A surface that mixes prolines and aromatic rings with exposed backbone and charged side chains poses a double problem: a binder has to cover the nonpolar patches without leaving buried polar groups unpartnered. Here that surface was formed by the loops, strands and helical residues of a bacterial nuclear transport factor 2 family protein. All structures and binding outcomes below were computed, and none was measured.

Target sequence: MADHDATQLIDAYCAAWSEPDPGRRREILGGVWADGGTYTDPNVHAVGLDDLLAHIGSVVARRPGARVVRTSRVDVHHGLARFAWQVVQADGTALPEGLDLAEFTGDGRIRRIVGFFGPLAKA

Starting design, an 88-residue helical minibinder: MRDEIFRLLEEIEKNHDDFEKKREFVRAIIEFAKGDKQEEAAEVILEFFKEKKEEISSNFVQGFIYLLEAEDEEMKDLALRLYKGVAE

Predicted complex (target, then binder):
């Protein structure tokens, strides 16, 4: 998968987190999410599109006007990507950066997201 | 408050792979922090983060703050205070 294609998928994924309308969110995420795809972070494990949309919906409802912004390039190899992101609240406050790994299917959908919160600690 | 919150934070770290237990322990911390206790609770939580700095990850710290906000909307101000406190 080319880096350009992975970036488009990840930007659509972030746009879904930034979309307040449930119907549009389903359209955006459903266009890039693989059947049975999983999302895992320290607090949540979601299986399939509906489960993930329910989780995103609850987060968006608690943070009206917030956006998820990709803050790094999307690095890709062997159908795996890494990227950084931030939540930017409606008032412009940026929360601490997170790091995600993504796995893609052969037909260009997101099969798996694994997220970590906060900056990496230096050794 | 201090001893109870410290113990609950330790339990959350121990149970990092158990989503339901973490939420249960976070709810218990929220009970200490409700009402006019938020400033005292923030000081205690930040003390734990500082004292255990070499033993806990940024993932634990930020994940905990996220759960506070997720479990109770009253905790938004506490969560923001904690985000700022760990950045200092």
């Amino acid at each position: 998968m080319a880096d350009h294609d992975a970036t488009q998928l990840i930007d659509a994924y972030c746009a879904a987190w930034s979309e307040p309308d449930p119907g549009r969110r389903r359209e955006i995420l459903g266009g890039v999410w693989a059947d049975g795809g999983t999302y895992t972070d320290p607090n949540v494990h979601a299986v399939g599109l509906d489960d993930l949309l329910a989780h995103i919906g609850s987060v968006v409802a608690r943070r009206p006007g917030a956006r998820v912004v990709r803050t790094s390039r999307v690095d890709v190899h062997h159908g795996l990507a890494r990227f950084a992101w931030q939540v930017v609240q409606a008032d412009g406050t940026a929360l601490p950066e997170g790091l995600d790994l993504a796995e893609f299917t052969g037909d260009g959908r997101i099969r798996r997201i694994v997220g970590f919160f906060g900056p990496l600690a230096k050794a | 408050m201090r001893d109870e919150i410290f113990r609950l934070l330790e339990e959350i770290e121990k149970n990092h792979d158990d989503f339901e237990k973490k939420r249960e322990f976070v709810r218990a911390i929220i009970e200490f922090a409700k009402g006019d206790k938020q400033e005292e609770a923030a000081e205690v939580i930040l003390e734990f983060f500082k004292e255990k700095k070499e033993e806990i990850s940024s993932n634990f710290v930020q994940g905990f703050i996220y759960l506070l906000e997720a479990e109770d909307e009253e905790m938004k101000d506490l969560a923001l205070r904690l985000y700022k406190g760990v950045a200092e």

Each mutant was made from, and compared with, the best design so far, called the incumbent.

The first mutant changed asparagine 59 to phenylalanine, in binder helix 4, and was predicted to bind far more weakly. Asn59 had rested against the target's Pro42 and hydrogen-bonded to the backbone of its Phe117. No reliable placement emerged for the mutant, perhaps because a bulky ring could not substitute for a small amide.

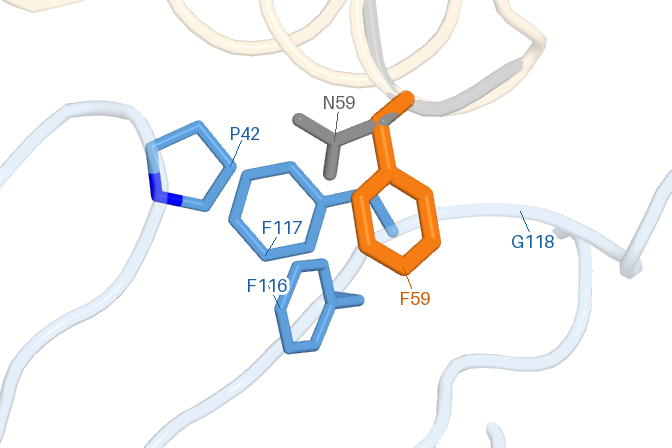
Asparagine 59 to phenylalanine, overlaid on the earlier pose near target Pro42 and Phe117, with the old side chain gray, the new one orange and target residues blue. Throughout, dashed lines are the polar contacts of just the one model drawn; the discussion ignores those that don't recur across predictions.

Changing lysine 22 to serine, in helix 2, was expected to reduce affinity. The lysine had hydrogen-bonded to target Asn43 and the backbone of target Pro42. Serine was probably too short to reach that loop, though the mutant's binding geometry was uncertain.

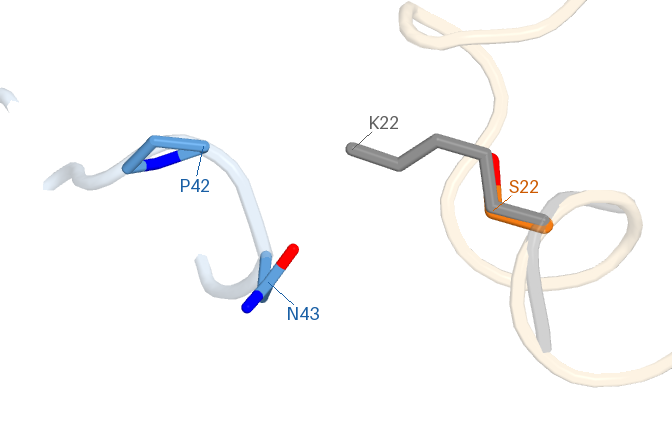
Lysine 22 to serine, beside target Pro42 and Asn43.

Asparagine 59 to leucine was predicted to destabilize the complex. Leucine is close to asparagine in size, yet this mutant also lacked a dependable pose. That suggested the amide's bond to the target's Phe117 backbone mattered beyond simple fit.

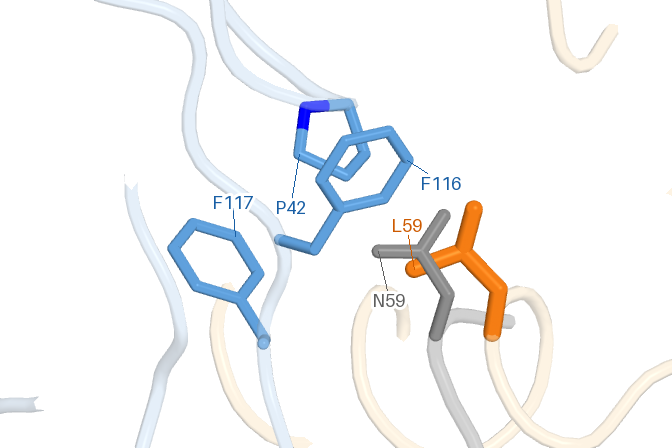
Asparagine 59 to leucine, with target Pro42, Phe116 and Phe117.

Glycine 63 to phenylalanine, tyrosine 66 to glutamine and alanine 70 to tyrosine in helix 4, with tyrosine 83 to valine in helix 5, were expected to reduce affinity sharply. Gly63 had made a backbone hydrogen bond to target Asn43, Tyr66 had lain against target Arg63 and Phe117, and Tyr83 had covered target Leu95 and Pro96. Crowding and lost aromatic contact were both plausible, but no trustworthy structure distinguished them.

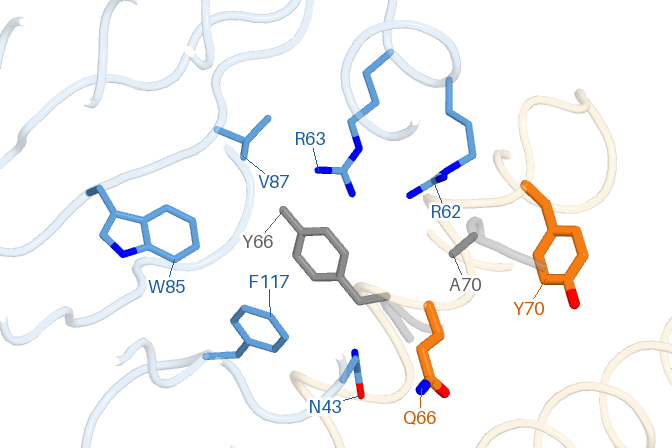
Tyrosine 66 to glutamine and alanine 70 to tyrosine, overlaid near target Arg62, Arg63 and Phe117.

With glutamate 69 to methionine, in helix 4, the design was predicted to bind more weakly. A salt bridge to target Arg63 gave way to nonpolar contact with target Leu95 and Pro96, and the binder shifted. Its Phe19 left the target's Pro42, Val44 and His45 for His55, suggesting that the charge pair had helped hold the interface in register.

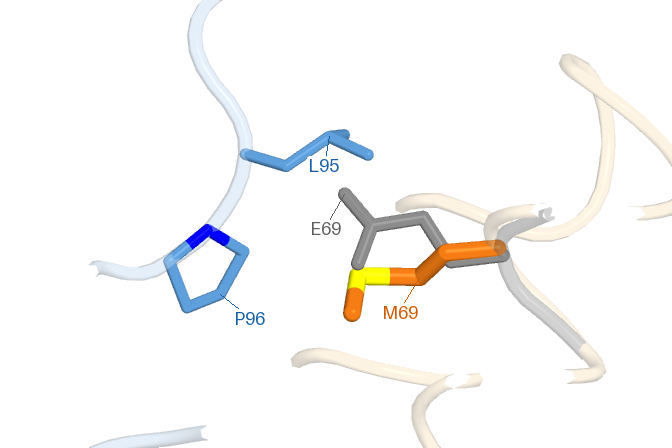
Glutamate 69 to methionine near target Leu95 and Pro96, with the old binder overlaid on the new pose.

Phenylalanine 19 to isoleucine, in helix 2, was predicted to destabilize the complex severely. The ring had spanned the target loop from Pro42 to His45. Isoleucine is also hydrophobic, but the mutant could not be placed with confidence, so the broad, flat face probably mattered.

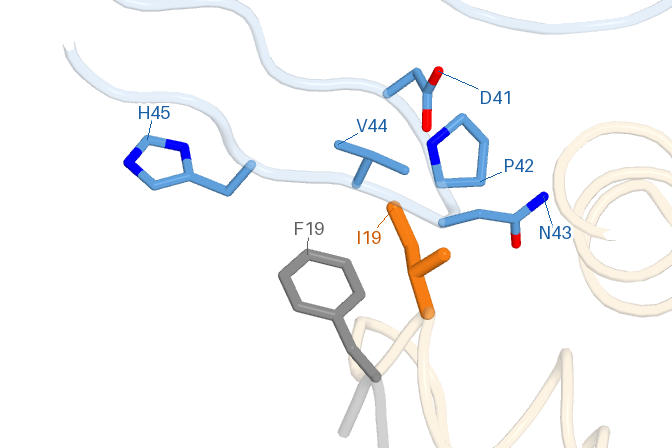
Phenylalanine 19 to isoleucine, overlaid beside target Asp41 through His45.

Another mutant combined lysine 22 to isoleucine and arginine 23 to phenylalanine in helix 2 with leucine 67 to isoleucine and alanine 70 to leucine in helix 4. Far weaker binding was predicted, without a clear pose. Lys22, Arg23 and Leu67 had all engaged target Asn43. Removing the hydrogen-bond donors was a likely cost, although no edit was isolated.

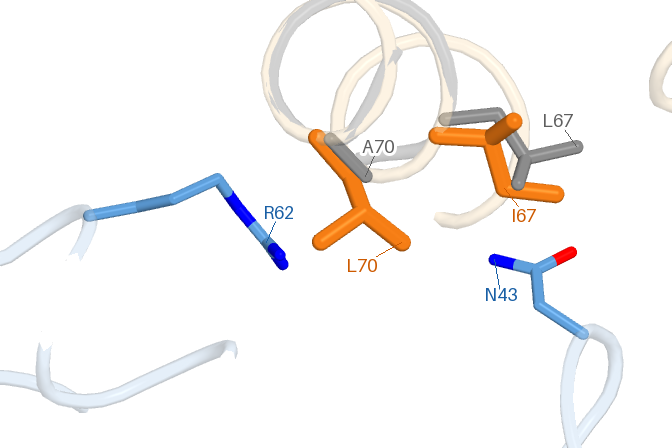
Alanine 70 to leucine and leucine 67 to isoleucine, overlaid near target Asn43 and Arg62.

Together, arginine 23 to methionine, asparagine 59 to valine, leucine 67 to methionine and glutamate 69 to lysine were expected to reduce affinity greatly. They removed side chains that had bonded to the target backbone at Asn43 and Phe117, and reversed the charge facing target Arg63. Any of these could have contributed, and the bound arrangement remained unresolved.

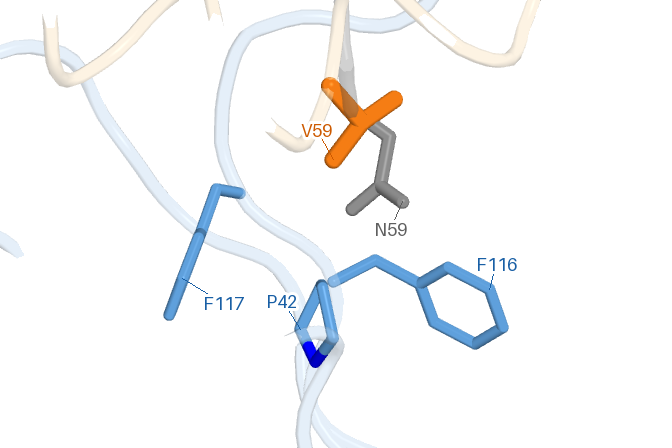
Asparagine 59 to valine, overlaid near target Pro42, Phe116 and Phe117.

Pairing lysine 22 to tyrosine with glutamate 69 to arginine gave a mutant predicted to bind much more weakly. A ring replaced the flexible amine that had reached target Pro42 and Asn43, and the partner of target Arg63 became a like charge. With no convincing pose, poor fit and repulsion were only inferences.

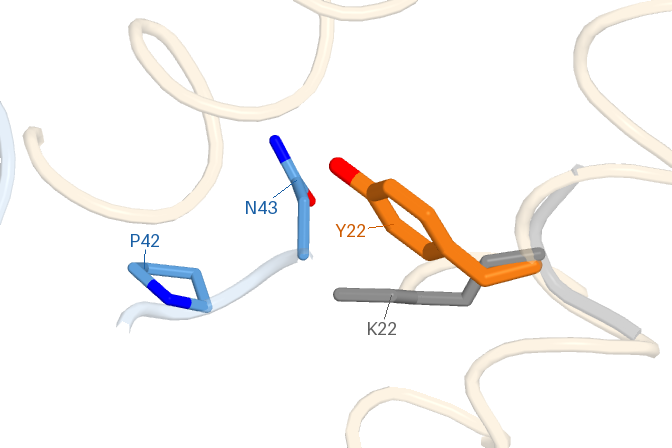
Lysine 22 to tyrosine, overlaid beside target Pro42 and Asn43.

Serine 58 to asparagine and glutamine 62 to methionine, both in helix 4, were predicted to stabilize the complex greatly. Like the serine, Asn58 touched target Gly118 and Pro119 and bonded to the proline's backbone. Met62 kept the glutamine's contacts with target Pro96 and Phe117 but not Gly118. Elsewhere, Ala70 settled against target Arg62, while Tyr83 left target Pro96. Methionine plausibly suited the nonpolar rings better than an amide, but the contacts explained little of so large a gain. Both edits passed into the new incumbent.

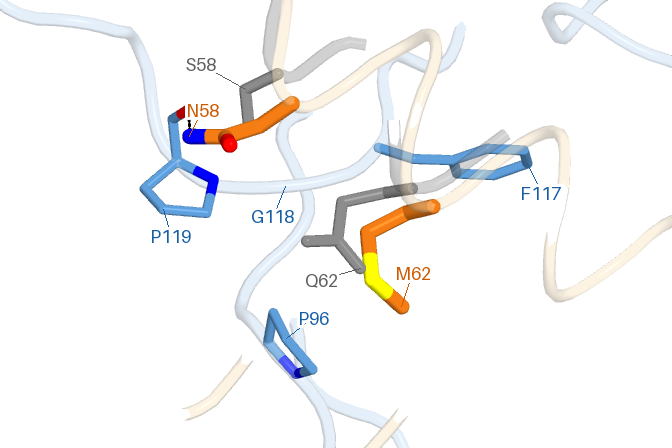
Serine 58 to asparagine and glutamine 62 to methionine, with target Pro96, Phe117, Gly118 and Pro119.

On that background, arginine 23 to asparagine plus glutamate 69 to arginine was expected to reduce affinity steeply. The mutant had no well-defined placement. Asparagine may have fallen short of the target's Asn43 backbone, and arginine again could not supply the salt bridge to target Arg63.

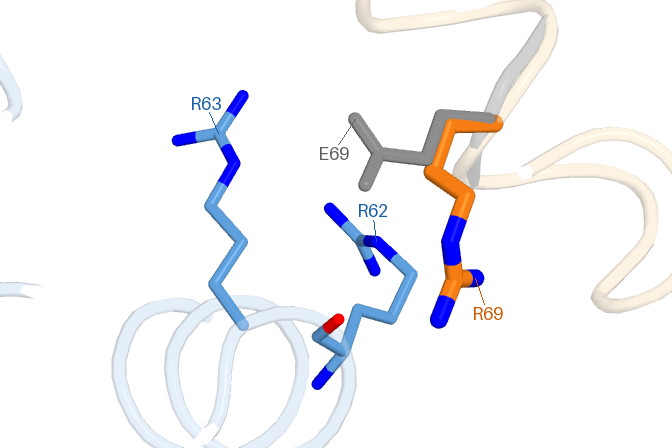
Glutamate 69 to arginine, overlaid near target Arg62 and Arg63.

Phenylalanine 19 to valine led to weaker predicted binding. Of the target loop that the ring had covered, valine reached only Asn43. Binder Arg23 also lost its bond to that residue's backbone, and Ala70 drew away from target Arg62. As with isoleucine, a branched aliphatic group seemed unable to cover the loop.

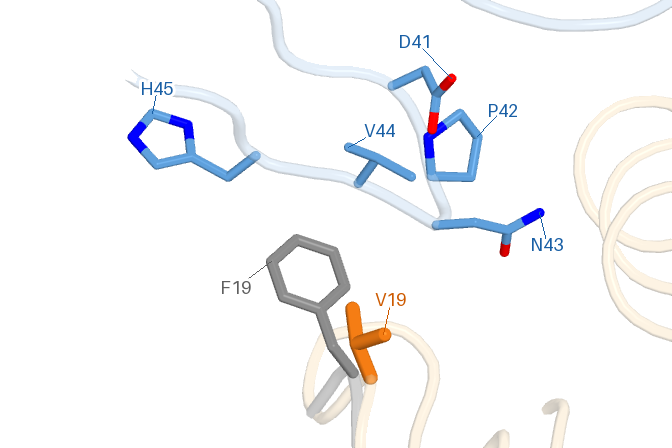
Phenylalanine 19 to valine, against target Asp41 through His45.

A mutant carrying arginine 23 to phenylalanine, asparagine 59 to histidine, methionine 62 to arginine and alanine 70 to phenylalanine was predicted to bind far more weakly. In the incumbent, Asn59 fitted against target Pro42 and Phe116, and Met62 against target Pro96 and Phe117. Added bulk and charge may have suited those nonpolar surroundings poorly, but no reliable structure singled out a cause.

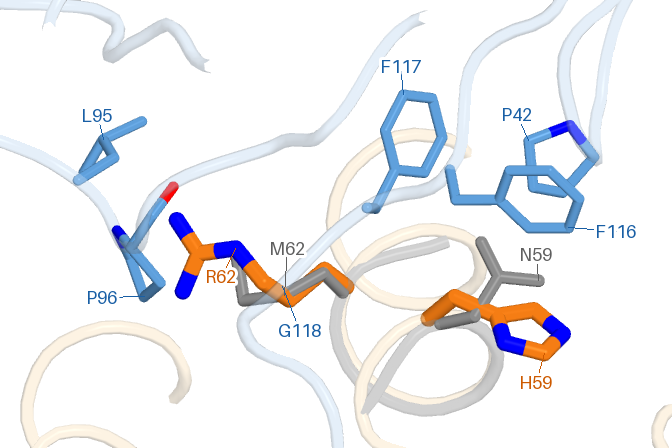
Methionine 62 to arginine and asparagine 59 to histidine, overlaid near target Pro42, Pro96 and Phe117.

Alanine 70 to leucine, this time alone, was expected to enhance affinity. Where alanine had touched target Arg62, leucine extended to Ser58 and Val59 on the target helix, probably burying more nonpolar surface. The backbones of binder Leu70 and Glu69 now hydrogen-bonded to target Arg62. These gains apparently outweighed lost bonds from Arg23 to target Asn43 and from Tyr83 to target Arg63, and the mutant became the incumbent. The earlier combination containing Leu70 had been a poor guide to this single edit.

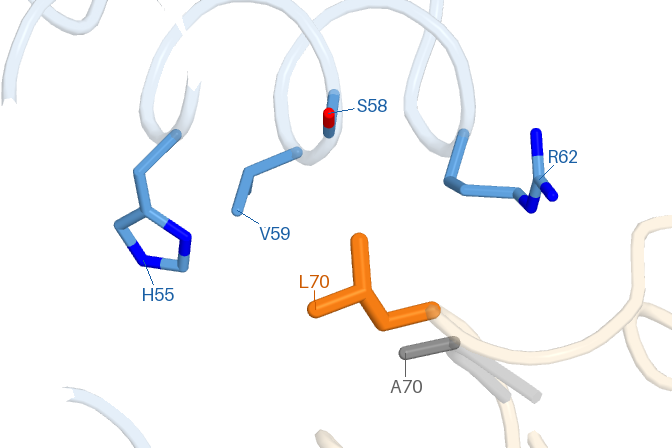
Alanine 70 to leucine, with target His55, Ser58, Val59 and Arg62.

Glutamate 13 to valine in helix 1 came with aspartate 77 to glutamate, leucine 80 to glutamate and alanine 87 to phenylalanine in helix 5, and the result was predicted to bind more tightly. Phe87 met target Pro96 and Pro119, where alanine had made no lasting contact. The other new side chains had no steady partner on the target, and the former Leu80 had only grazed its Gln89. Binder Arg23 regained its bond to target Asn43, while Asn59 and Glu69 added packing against target Phe116 and Arg63, respectively. Aromatic rings stack well on prolines, but Phe87 was never tested alone. All four edits were carried forward.

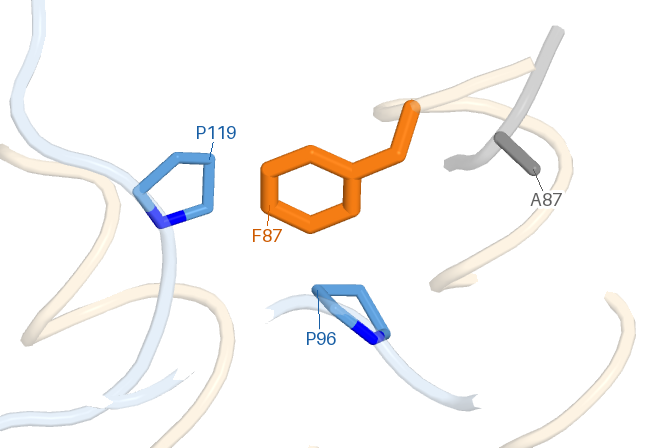
Alanine 87 to phenylalanine, beside target Pro96 and Pro119.

Phenylalanine 19 to histidine, asparagine 58 to tryptophan, asparagine 59 to valine and, in a loop, aspartate 72 to glutamate were predicted to destabilize the complex strongly. Asp72 had merely brushed target Arg62, whereas the others had held the target's Pro42 loop and its stretch from Phe116 to Pro119. Disturbing both regions may explain why no settled pose appeared.

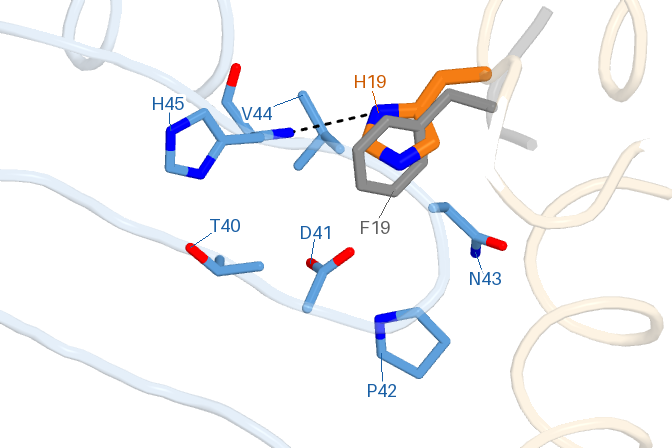
Phenylalanine 19 to histidine, with target Thr40 through His45.

For phenylalanine 19 to glutamate with leucine 70 to aspartate, the expectation was reduced affinity. Glu19 kept contact with target Asn43 and Val44 and bonded to the backbone of target His45, but no longer covered Pro42. Asp70 traded packing against the target helix for a salt bridge to target Arg63, and binder Glu69 and Glu73 lost contacts with target Arg62. The new polar interactions apparently did not repay the lost nonpolar coverage.

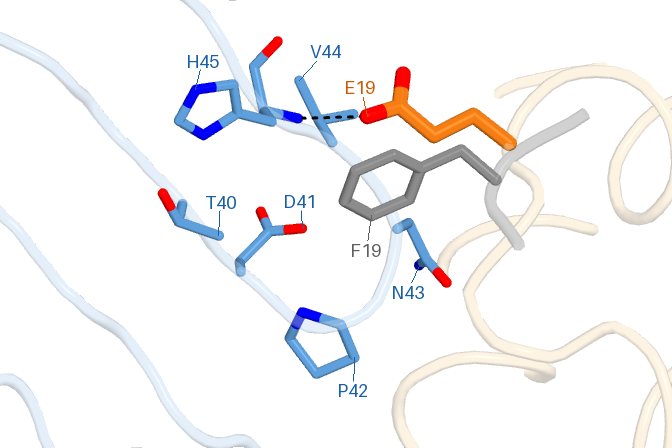
Phenylalanine 19 to glutamate, with target Thr40 through His45.

Arginine 23 to lysine, glycine 63 to alanine, leucine 67 to alanine and, at the chain's end, glutamate 88 to glutamine left predicted affinity essentially unchanged. Ala63 kept the backbone bond to target Asn43 and added contact with target Pro42 and Phe117. Lys23 and Ala67 only skimmed target Asn43, and binder position 88 still had no steady contact. Gains and losses may have cancelled, and the incumbent was retained.

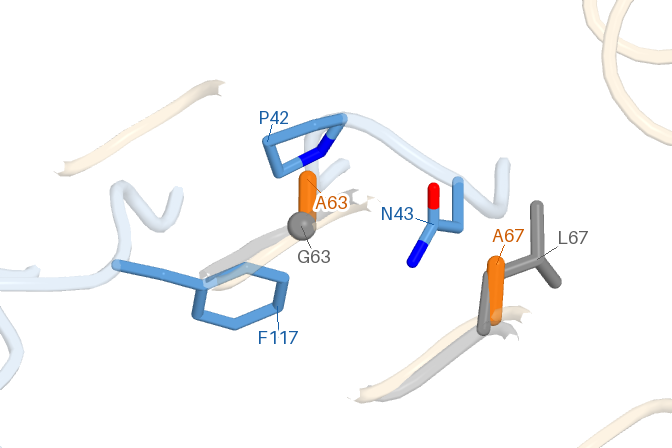
Glycine 63 to alanine and leucine 67 to alanine, near target Pro42, Asn43 and Phe117.

The best design therefore differed from the start by Val13, Asn58, Met62, Leu70, Glu77, Glu80 and Phe87. It was predicted to bind far more tightly than the starting design, through a confidently modelled interface.

Final sequence: MRDEIFRLLEEIVKNHDDFEKKREFVRAIIEFAKGDKQEEAAEVILEFFKEKKEEISNNFVMGFIYLLELEDEEMKELAERLYKGVFE

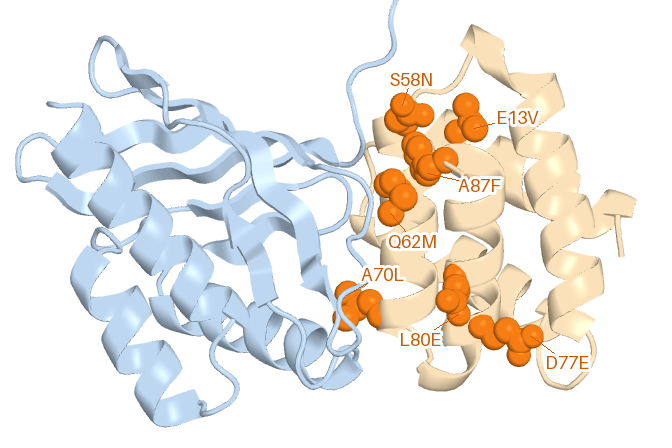
The final complex, with the target pale blue, the binder pale orange and side chains that differ from the start as orange spheres.

Against the target's Pro42 to His45 loop, the predictions favored a broad aromatic ring at binder position 19 and a long hydrogen-bond donor, lysine, at 22. Against the target's Phe117 backbone they favored a small amide at 59, and opposite its Arg63 an acid at 69. Around these anchors they preferred nonpolar coverage: Leu70 on the target helix and, within combined edits, Met62 (with Asn58) and Phe87 around the target's Pro96. Binder Tyr66 and Tyr83 stayed in the interface but were never edited alone, while Lys23, Ala63 and Ala67 were tolerated as a group.

The predictions disfavored branched aliphatic residues at binder position 19, a short side chain at 22, and hydrophobic replacements at 59 or 69. Every mutant with a positive charge at 69 was also predicted to bind far more weakly, though always alongside other edits. Overall, they favored adding hydrophobic contact where it left the key backbone hydrogen bonds and the salt bridge intact.